# Exploring a minibinder against a RatA family toxin

The target is a type II toxin-antitoxin system RatA family toxin from Gammaproteobacteria.

Target sequence: MTHIQRSALLPYPAQRLFDLVNRVERYPEFLPWCAKAEILSETDTQMRARLTVAKAGLTQSFTTNNTLVPGQRIELRLEDGPFSDLHGVWEFKALGENACKISLDLHFSYAGPVVKATLGPLFNQAANNMVEAFCQRAKELYGNG

Starting minibinder: SPYDRIMILVYGDGDVERLPRNKNVRLWYEVLPDGEIDYDTPFRSDEEVEEEFLRVQAEKAAQ

Backbone model:
Amino acid sequence: MTHIQRSALLPYPAQRLFDLVNRVERYPEFLPWCAKAEILSETDTQMRARLTVAKAGLTQSFTTNNTLVPGQRIELRLEDGPFSDLHGVWEFKALGENACKISLDLHFSYAGPVVKATLGPLFNQAANNMVEAFCQRAKELYGNG
Amino acid sequence: SPYDRIMILVYGDGDVERLPRNKNVRLWYEVLPDGEIDYDTPFRSDEEVEEEFLRVQAEKAAQ
């Protein structure tokens, strides 16, 4: 089981960062590993998303069923994909009106050794770089106002 | 790994700091000649880092 823990302190409101992370359909704009992102269904408290990951001729999709606490938390649970397990939590802790701590706590294992050998480097890199990618996106979108 | 947690601090003026966050994060660490880490430096909690972030952010905004 791989376990990734990352956090960041950013000078933006918690709700804004929650919305940034929850706007999954925009992931292909700034995540180089993400070729496609689809919201399959969404309410205020639930969202199903399918991500298509592509690099160097490899393509694979996975689907998560996410539980939402608006402005505070996104719980990730694997619905379908090349993992034997995947679950995690995004947390958004307000540190003031214009500051937030974002955190990602992610656990996953591959469905088998072939999947691990072929997709492992891609998924491990994506997971390790995820929080920093959102920091960079937030600076791009919000850094001058 | 003792360094599998990383905290990234992004300030409003564009400055970025990266802090390894684990049980024994030492902001004043010296790496010993053999590559071992000196663990005598006091540990700072996440809350202490968050408070310092807000203080530094306020100072930068006042410049």
């Amino acid at each position: 089981m791989t376990h990734i823990q990352r956090s960041a302190l950013l000078p933006y409101p918690a709700q804004r960062l929650f919305d940034l992370v929850n706007r999954v359909e925009r992931y292909p704009e700034f995540l180089p590993w993400c070729a496609k992102a689809e919201i399959l269904s969404e309410t205020d408290t639930q969202m199903r998303a399918r991500l298509t990951v592509a690099k160097a001729g490899l393509t694979q999709s996975f689907t998560t069923n996410n539980t939402l606490v608006p402005g505070q938390r996104i719980e990730l649970r694997l619905e379908d994909g090349p993992f034997s397990d995947l679950h995690g939590v995004w947390e958004f802790k307000a540190l003031g009106e214009n500051a937030c701590k974002i955190s990602l706590d992610l656990h996953f294992s591959y469905a088998g050794p072939v999947v691990k050998a072929t997709l492992g480097p891609l998924f491990n890199q994506a997971a390790n770089n995820m929080v920093e990618a959102f920091c960079q996106r937030a600076k791009e979108l919000y850094g001058n106002g | 790994s003792p360094y599998d947690r990383i905290m990234i601090l992004v300030y409003g003026d564009g400055d970025v700091e990266r802090l390894p966050r684990n049980k024994n994060v030492r902001l004043w660490y010296e790496v010993l000649p053999d590559g071992e880490i000196d663990y005598d430096t006091p540990f700072r909690s996440d809350e202490e880092v968050e408070e310092e972030f807000l203080r530094v952010q306020a100072e930068k905004a006042a410049q």

All structures and binding effects described here are computed estimates, and none has been tested experimentally.

## The binder's first two strands

The starting design serves as the baseline. The first candidate swaps L to Y at position 9, in the binder's first strand, where leucine rests against the target's own L9. The swap is predicted to be very harmful. The binder adopts a different pose, with tyrosine only grazing the target's R6 and S7. The larger ring probably cannot reproduce the fit between the leucines.

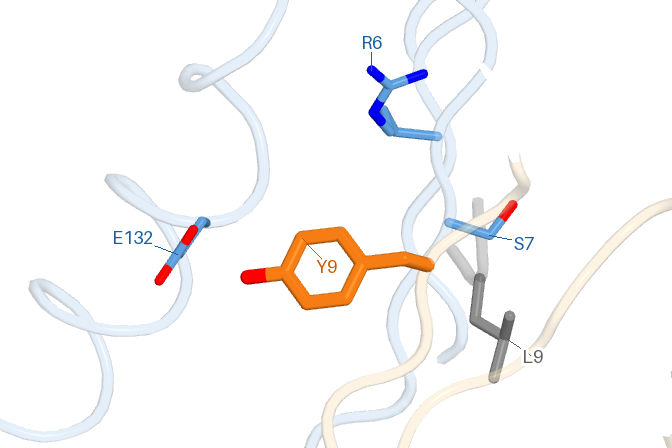
L to Y at position 9 near target R6, S7 and E132, with the old binder laid onto the new pose (old side chain gray, new one orange, target residues blue). The close-ups each come from a single predicted structure, whose polar contacts are dashed; a bond that most other predictions lack is treated as absent in the text.

Next comes G to T at position 12, a loop glycine that just brushes the target's P11. This candidate comes out far behind in the prediction, and no reliable pose emerges. Such a faint contact explains little, but the loop may need a backbone shape that is easy for glycine and difficult for branched threonine.

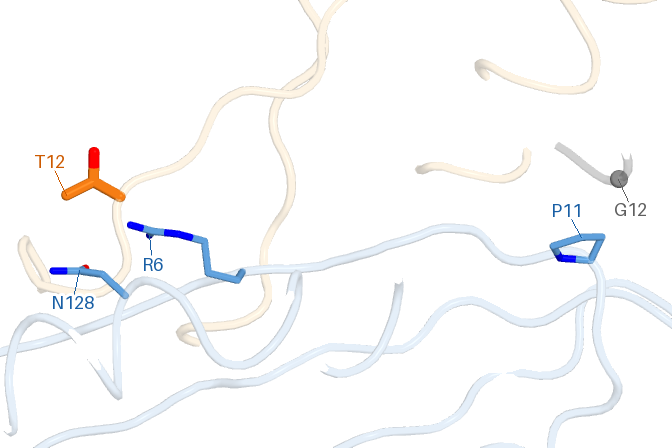
G to T at position 12, laid onto the baseline pose, with target R6, P11 and N128.

Back in the first strand, I to Q at position 8 replaces a residue that makes backbone hydrogen bonds with target S7 and L9 and packs against A8, E132 and C135. It is predicted to diminish binding sharply. Glutamine keeps no stable contact, the pose moves, and the binder's I6 loses its backbone bond to target S7. A nonpolar side chain here likely holds the paired strands in place.

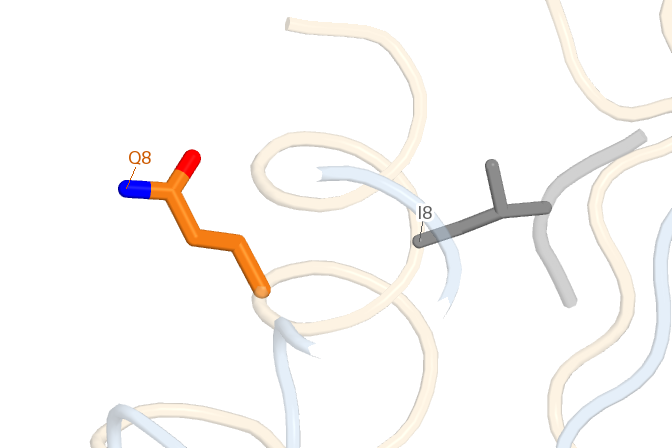
G-free stretch of the first strand showing I to Q at position 8, with the old binder laid onto the new pose and no target residue close enough to draw.

In the second strand, the backbone of the binder's G14 forms a hydrogen bond with target K139. Swapping G to E at position 14 is predicted to be severely damaging. The complex has no dependable pose, even though glutamate could in principle attract the lysine. Room or backbone shape may matter more here than charge.

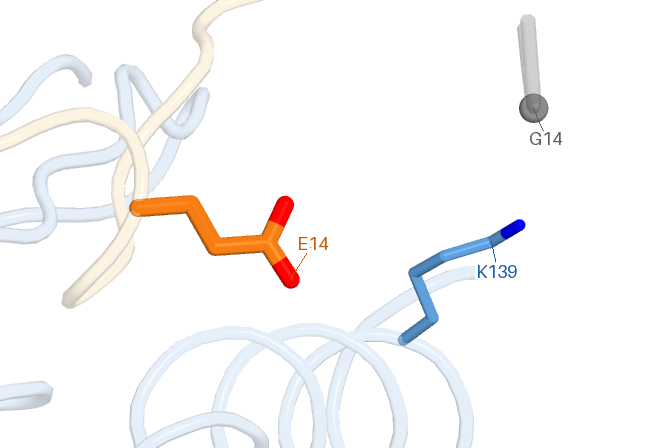
G to E at position 14, laid onto the baseline pose, with target K139.

V to A at position 10 changes a first-strand valine that pairs its backbone with target L9 and nestles among L10, P11, C135 and K139. The candidate falls far behind in the prediction, with no convincing bound arrangement. Alanine can make the same backbone bonds, so the likely cost is lost nonpolar packing and a weaker preference for forming strands.

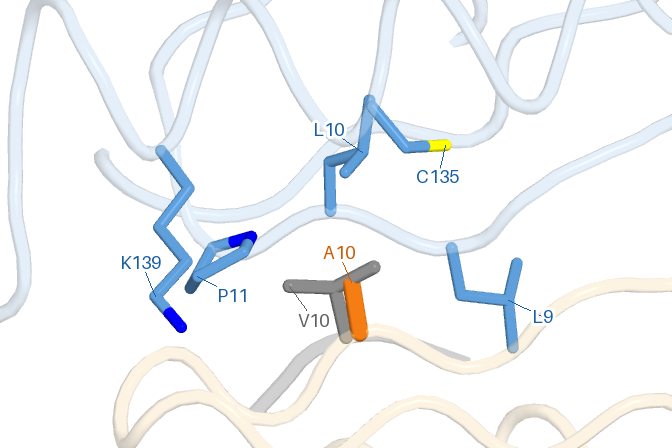
V to A at position 10, with target L9, L10, P11, C135 and K139.

Another candidate revisits the glycine whose backbone bonds to target K139, with G to Q at position 14. This is predicted to be highly harmful, and the binder's placement is again uncertain. Glutamine resembles glutamate without the charge, so charge alone is unlikely to explain the earlier result.

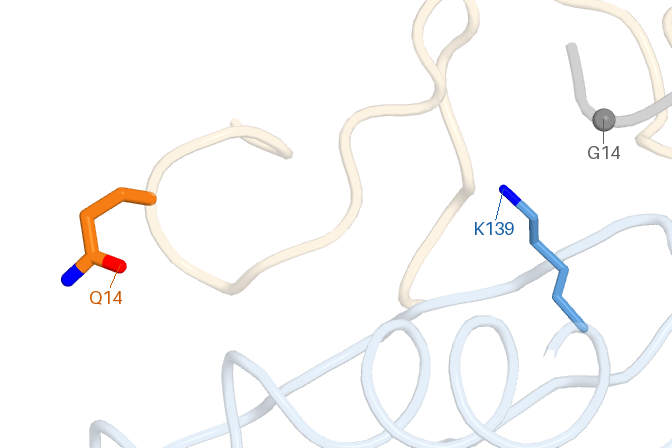
G to Q at position 14, laid onto the baseline pose, with target K139.

Near the start of the first strand, R to S at position 5 replaces an arginine lying against target Q5. The swap is predicted to diminish binding greatly. Serine finds no lasting partner and the binder shifts. Its F53 gains contact with target P11, but its I8 leaves C135 and its V10 leaves P11. The long arginine may help steady this end of the strand.

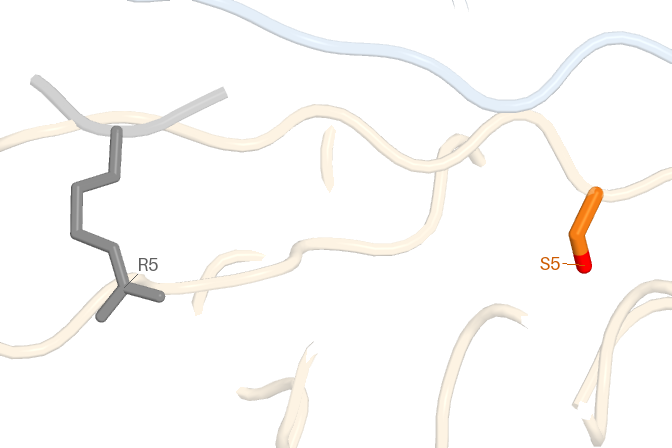
R to S at position 5, with the old binder laid onto the new pose and no target residue close enough to draw.

## Around the target's L9

The binder's helix carries E50, which packs against target L9 and L95 and forms salt bridges with K93 and K101. Swapping E to W at position 50 is predicted to be very damaging, and no trustworthy pose is found. Glutamate seems well suited to this mixed surface, laying its carbon stem on the leucines and presenting its charge to the lysines. Tryptophan removes that charge and adds considerable bulk.

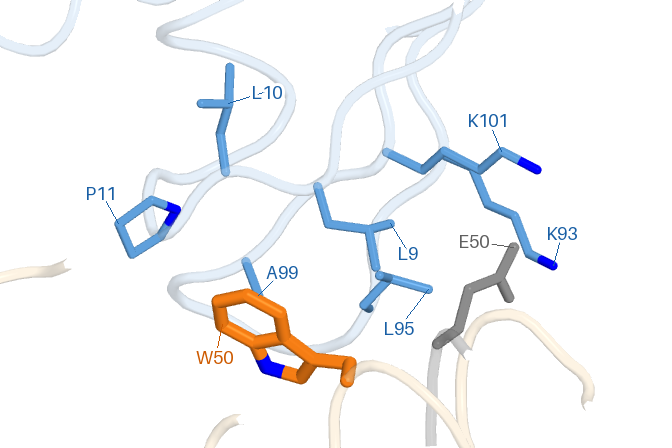
E to W at position 50, with target L9, K93, L95 and K101 among the surrounding residues.

A turn along the helix, F to I at position 53 replaces a ring that covers target L9 and L10. This candidate comes out far behind in the prediction and has no well-defined pose. Being hydrophobic is apparently not enough. Isoleucine is shorter and branches near the backbone, so it may fail to cover the same patch.

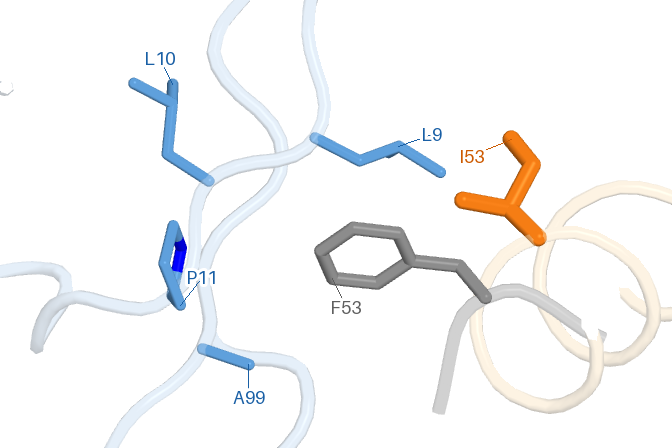
F to I at position 53, laid onto the baseline pose, with target L9, L10, P11 and A99.

L to Q at position 9 returns to the binder leucine that meets target L9. It is predicted to be strongly harmful. In a shifted pose, glutamine packs on target S7 and bonds to its backbone, and the binder's F53 reaches P11. Meanwhile, the binder's I8, V10 and G14 lose their contacts with C135, P11 and K139, respectively. Together with the tyrosine result, this suggests that the position needs a compact, nonpolar side chain.

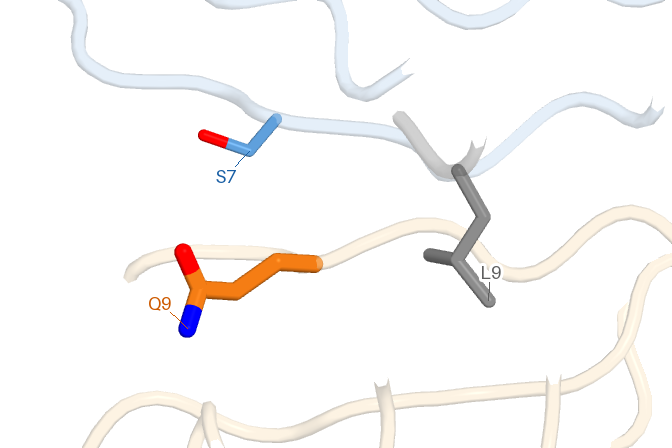
L to Q at position 9, with the old binder laid onto the new pose and target S7 shown.

V to I at position 49 alters a helix residue that only skims target L9. The swap is predicted to be helpful, and this candidate becomes the baseline. Isoleucine still makes only glancing contact with that leucine, while the binder's Q57 now packs on target P11. The added carbon may adjust how the helix sits, though the contacts do not settle the cause.

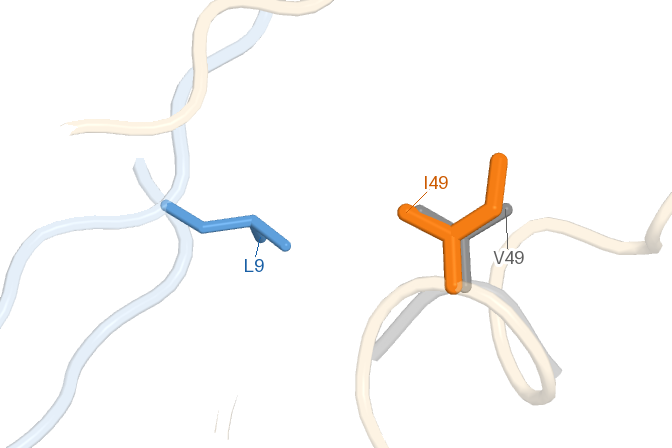
V to I at position 49, with target L9.

## Across the strands and helix

With I49 in place, the next candidate tries I to E at position 6. This first-strand isoleucine packs on target R6 and pairs its backbone with S7. The swap is predicted to be harmless but offers no gain, so the baseline stays. Glutamate touches R6 and S7 only lightly. Its negative charge may suit the nearby arginine enough to offset the looser contact, although no salt bridge appears.

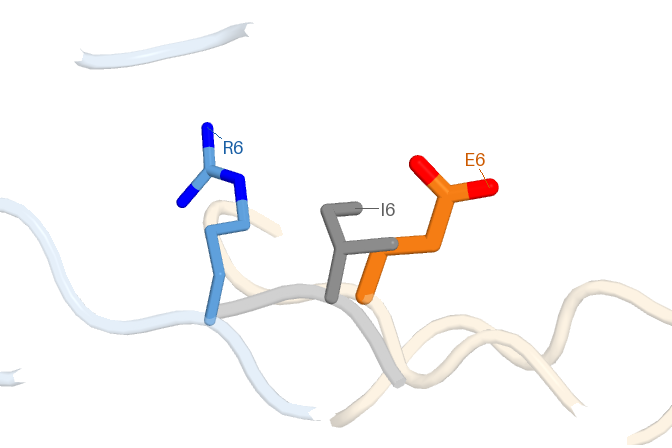
I to E at position 6, with target R6.

F to W at position 53 again changes the helix ring over target L9 and L10. It is predicted to be tolerated, about level with the baseline, and is not carried forward. Tryptophan keeps those contacts and extends to target P11, L95 and A99. Given the isoleucine result, an aromatic ring seems to be what matters, and wider coverage brings no evident benefit.

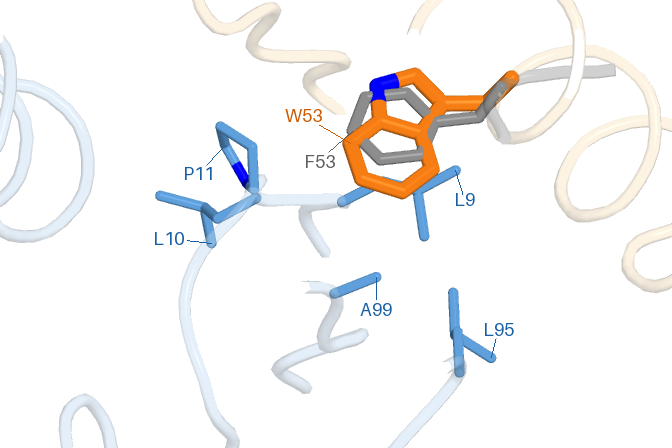
F to W at position 53, with target L9, L10, P11, L95 and A99.

G to A at position 14 adds just a methyl group to the residue whose backbone meets target K139. The swap is predicted to be severely damaging, leaving no credible pose. Charged, polar and small replacements all share this result, which suggests that the site has no room for a side chain or needs backbone angles that favor glycine.

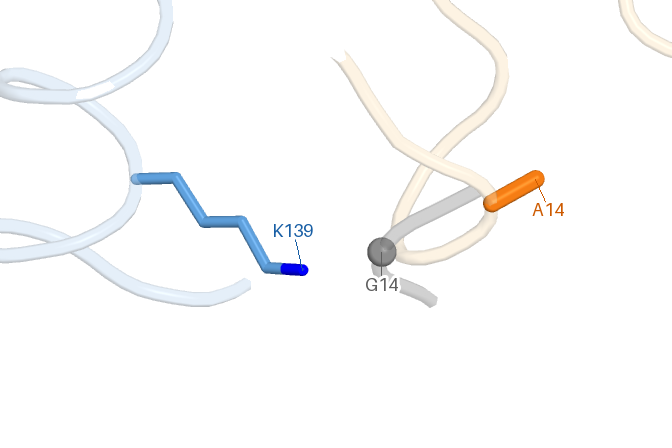
G to A at position 14, with target K139.

Farther along the second strand, P to V at position 20 replaces a proline with no consistent target contact. This is predicted to boost binding greatly, and the candidate becomes the baseline, carrying both I49 and V20. Valine also makes no steady contact. Elsewhere, the binder's M7 gains packing on target S7 and its I8 loses packing on A8, changes that hardly explain so large an effect. The benefit may lie within the binder, since valine favors strands and supplies the backbone NH that proline lacks.

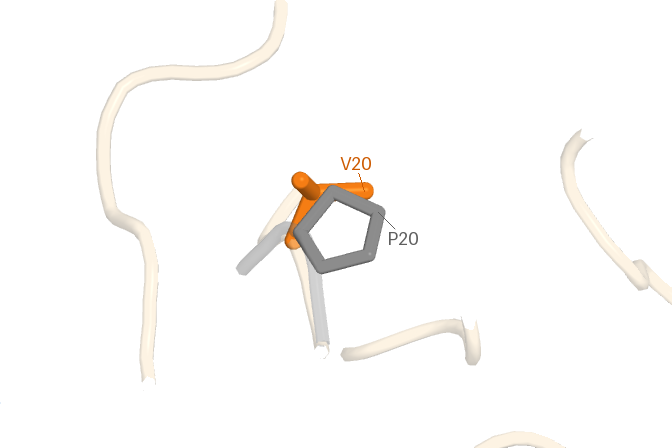
P to V at position 20, with no target residue close enough to draw.

## Beside the target's R6 and S7

I to W at position 8 replaces the isoleucine that bonds to the backbone of target S7 and L9 and now packs on E132 and C135. The candidate comes out about even in the prediction, and the baseline is unchanged. Tryptophan preserves the backbone bonds and packs on target R6, V131 and E132. However, the binder's V10 loses contact with P11, and its R18 loses a salt bridge to E132. Unlike glutamine, a large hydrophobic group seems able to anchor the strand, with gains and losses roughly canceling.

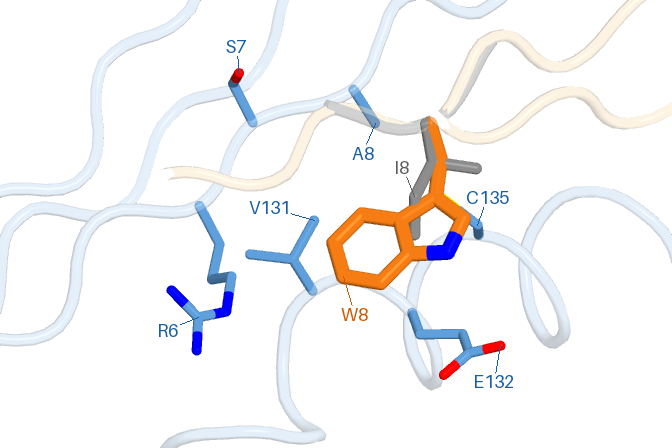
I to W at position 8, with target R6, V131, E132 and C135 among the surrounding residues.

The binder's I6, resting on target R6 and backbone-bonded to S7, is changed next with I to F at position 6. The swap is predicted to be harmless, with no clear advantage, so isoleucine stays. Phenylalanine retains those interactions and adds a backbone bond to target Q5. As with glutamate, the site appears flexible about side-chain shape.

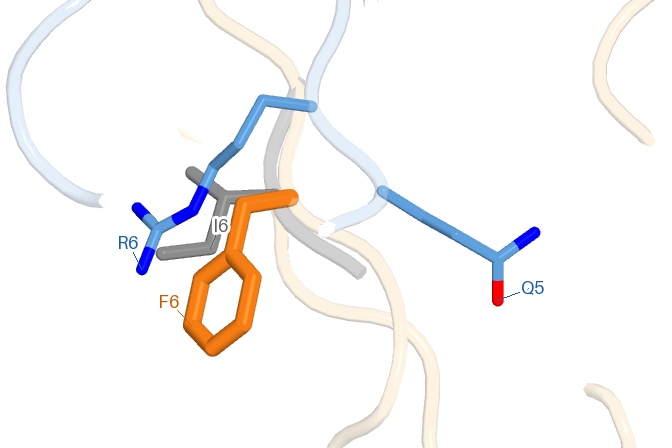
I to F at position 6, with target Q5 and R6.

I to K at position 6 replaces the same isoleucine beside target R6 and S7. This candidate comes out far behind in the prediction. Lysine packs on target Q5 instead, and the strand slips. The binder's R5 leaves Q5 and bonds through its backbone to R6, while its M7 leaves S7 and L9 for Q5 and R6. Since isoleucine, glutamate and phenylalanine are all accommodated, repulsion between lysine and the target's R6 is a plausible cause.

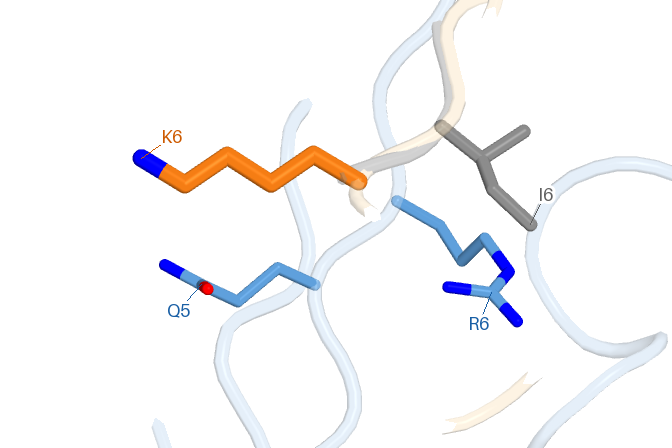
I to K at position 6, with the old binder laid onto the new pose and target Q5 and R6 shown.

## The complex as a whole

The best design combines V to I at position 49 with P to V at position 20. It comes out far ahead of the start in the prediction, and its interface is modeled with confidence.

Final sequence: SPYDRIMILVYGDGDVERLVRNKNVRLWYEVLPDGEIDYDTPFRSDEEIEEEFLRVQAEKAAQ

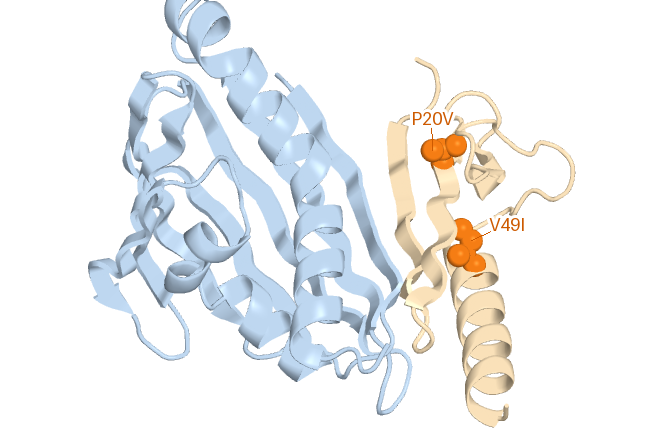
The whole final complex, with the target pale blue, the binder pale orange and the side chains that differ from the start as orange spheres.

## What this target wants

The predictions favor a binder strand that pairs with target S7 and L9 through positions 6, 8 and 10. Along it, they favor arginine at 5, a substantial hydrophobic side chain at 8, leucine at 9 and valine at 10. Position 6 accepts nonpolar or acidic residues, but lysine is best avoided next to target R6. Glycine is preferred at binder positions 12 and 14, the latter offering its backbone to target K139.

On the helix, the predictions favor glutamate at 50, facing target K93 and K101, and an aromatic ring at 53 over L9 and L10. The binder's R18 and D46 make further modeled salt bridges to target E132 and K101, though neither is varied here.

The swaps to avoid put glutamine at 8 or 9, add bulk at 9 or 50, or shrink 5, 10 or 53. The predicted gains come from isoleucine at 49 and valine at 20, which have little or no target contact, so residues that support the binding surface deserve attention too.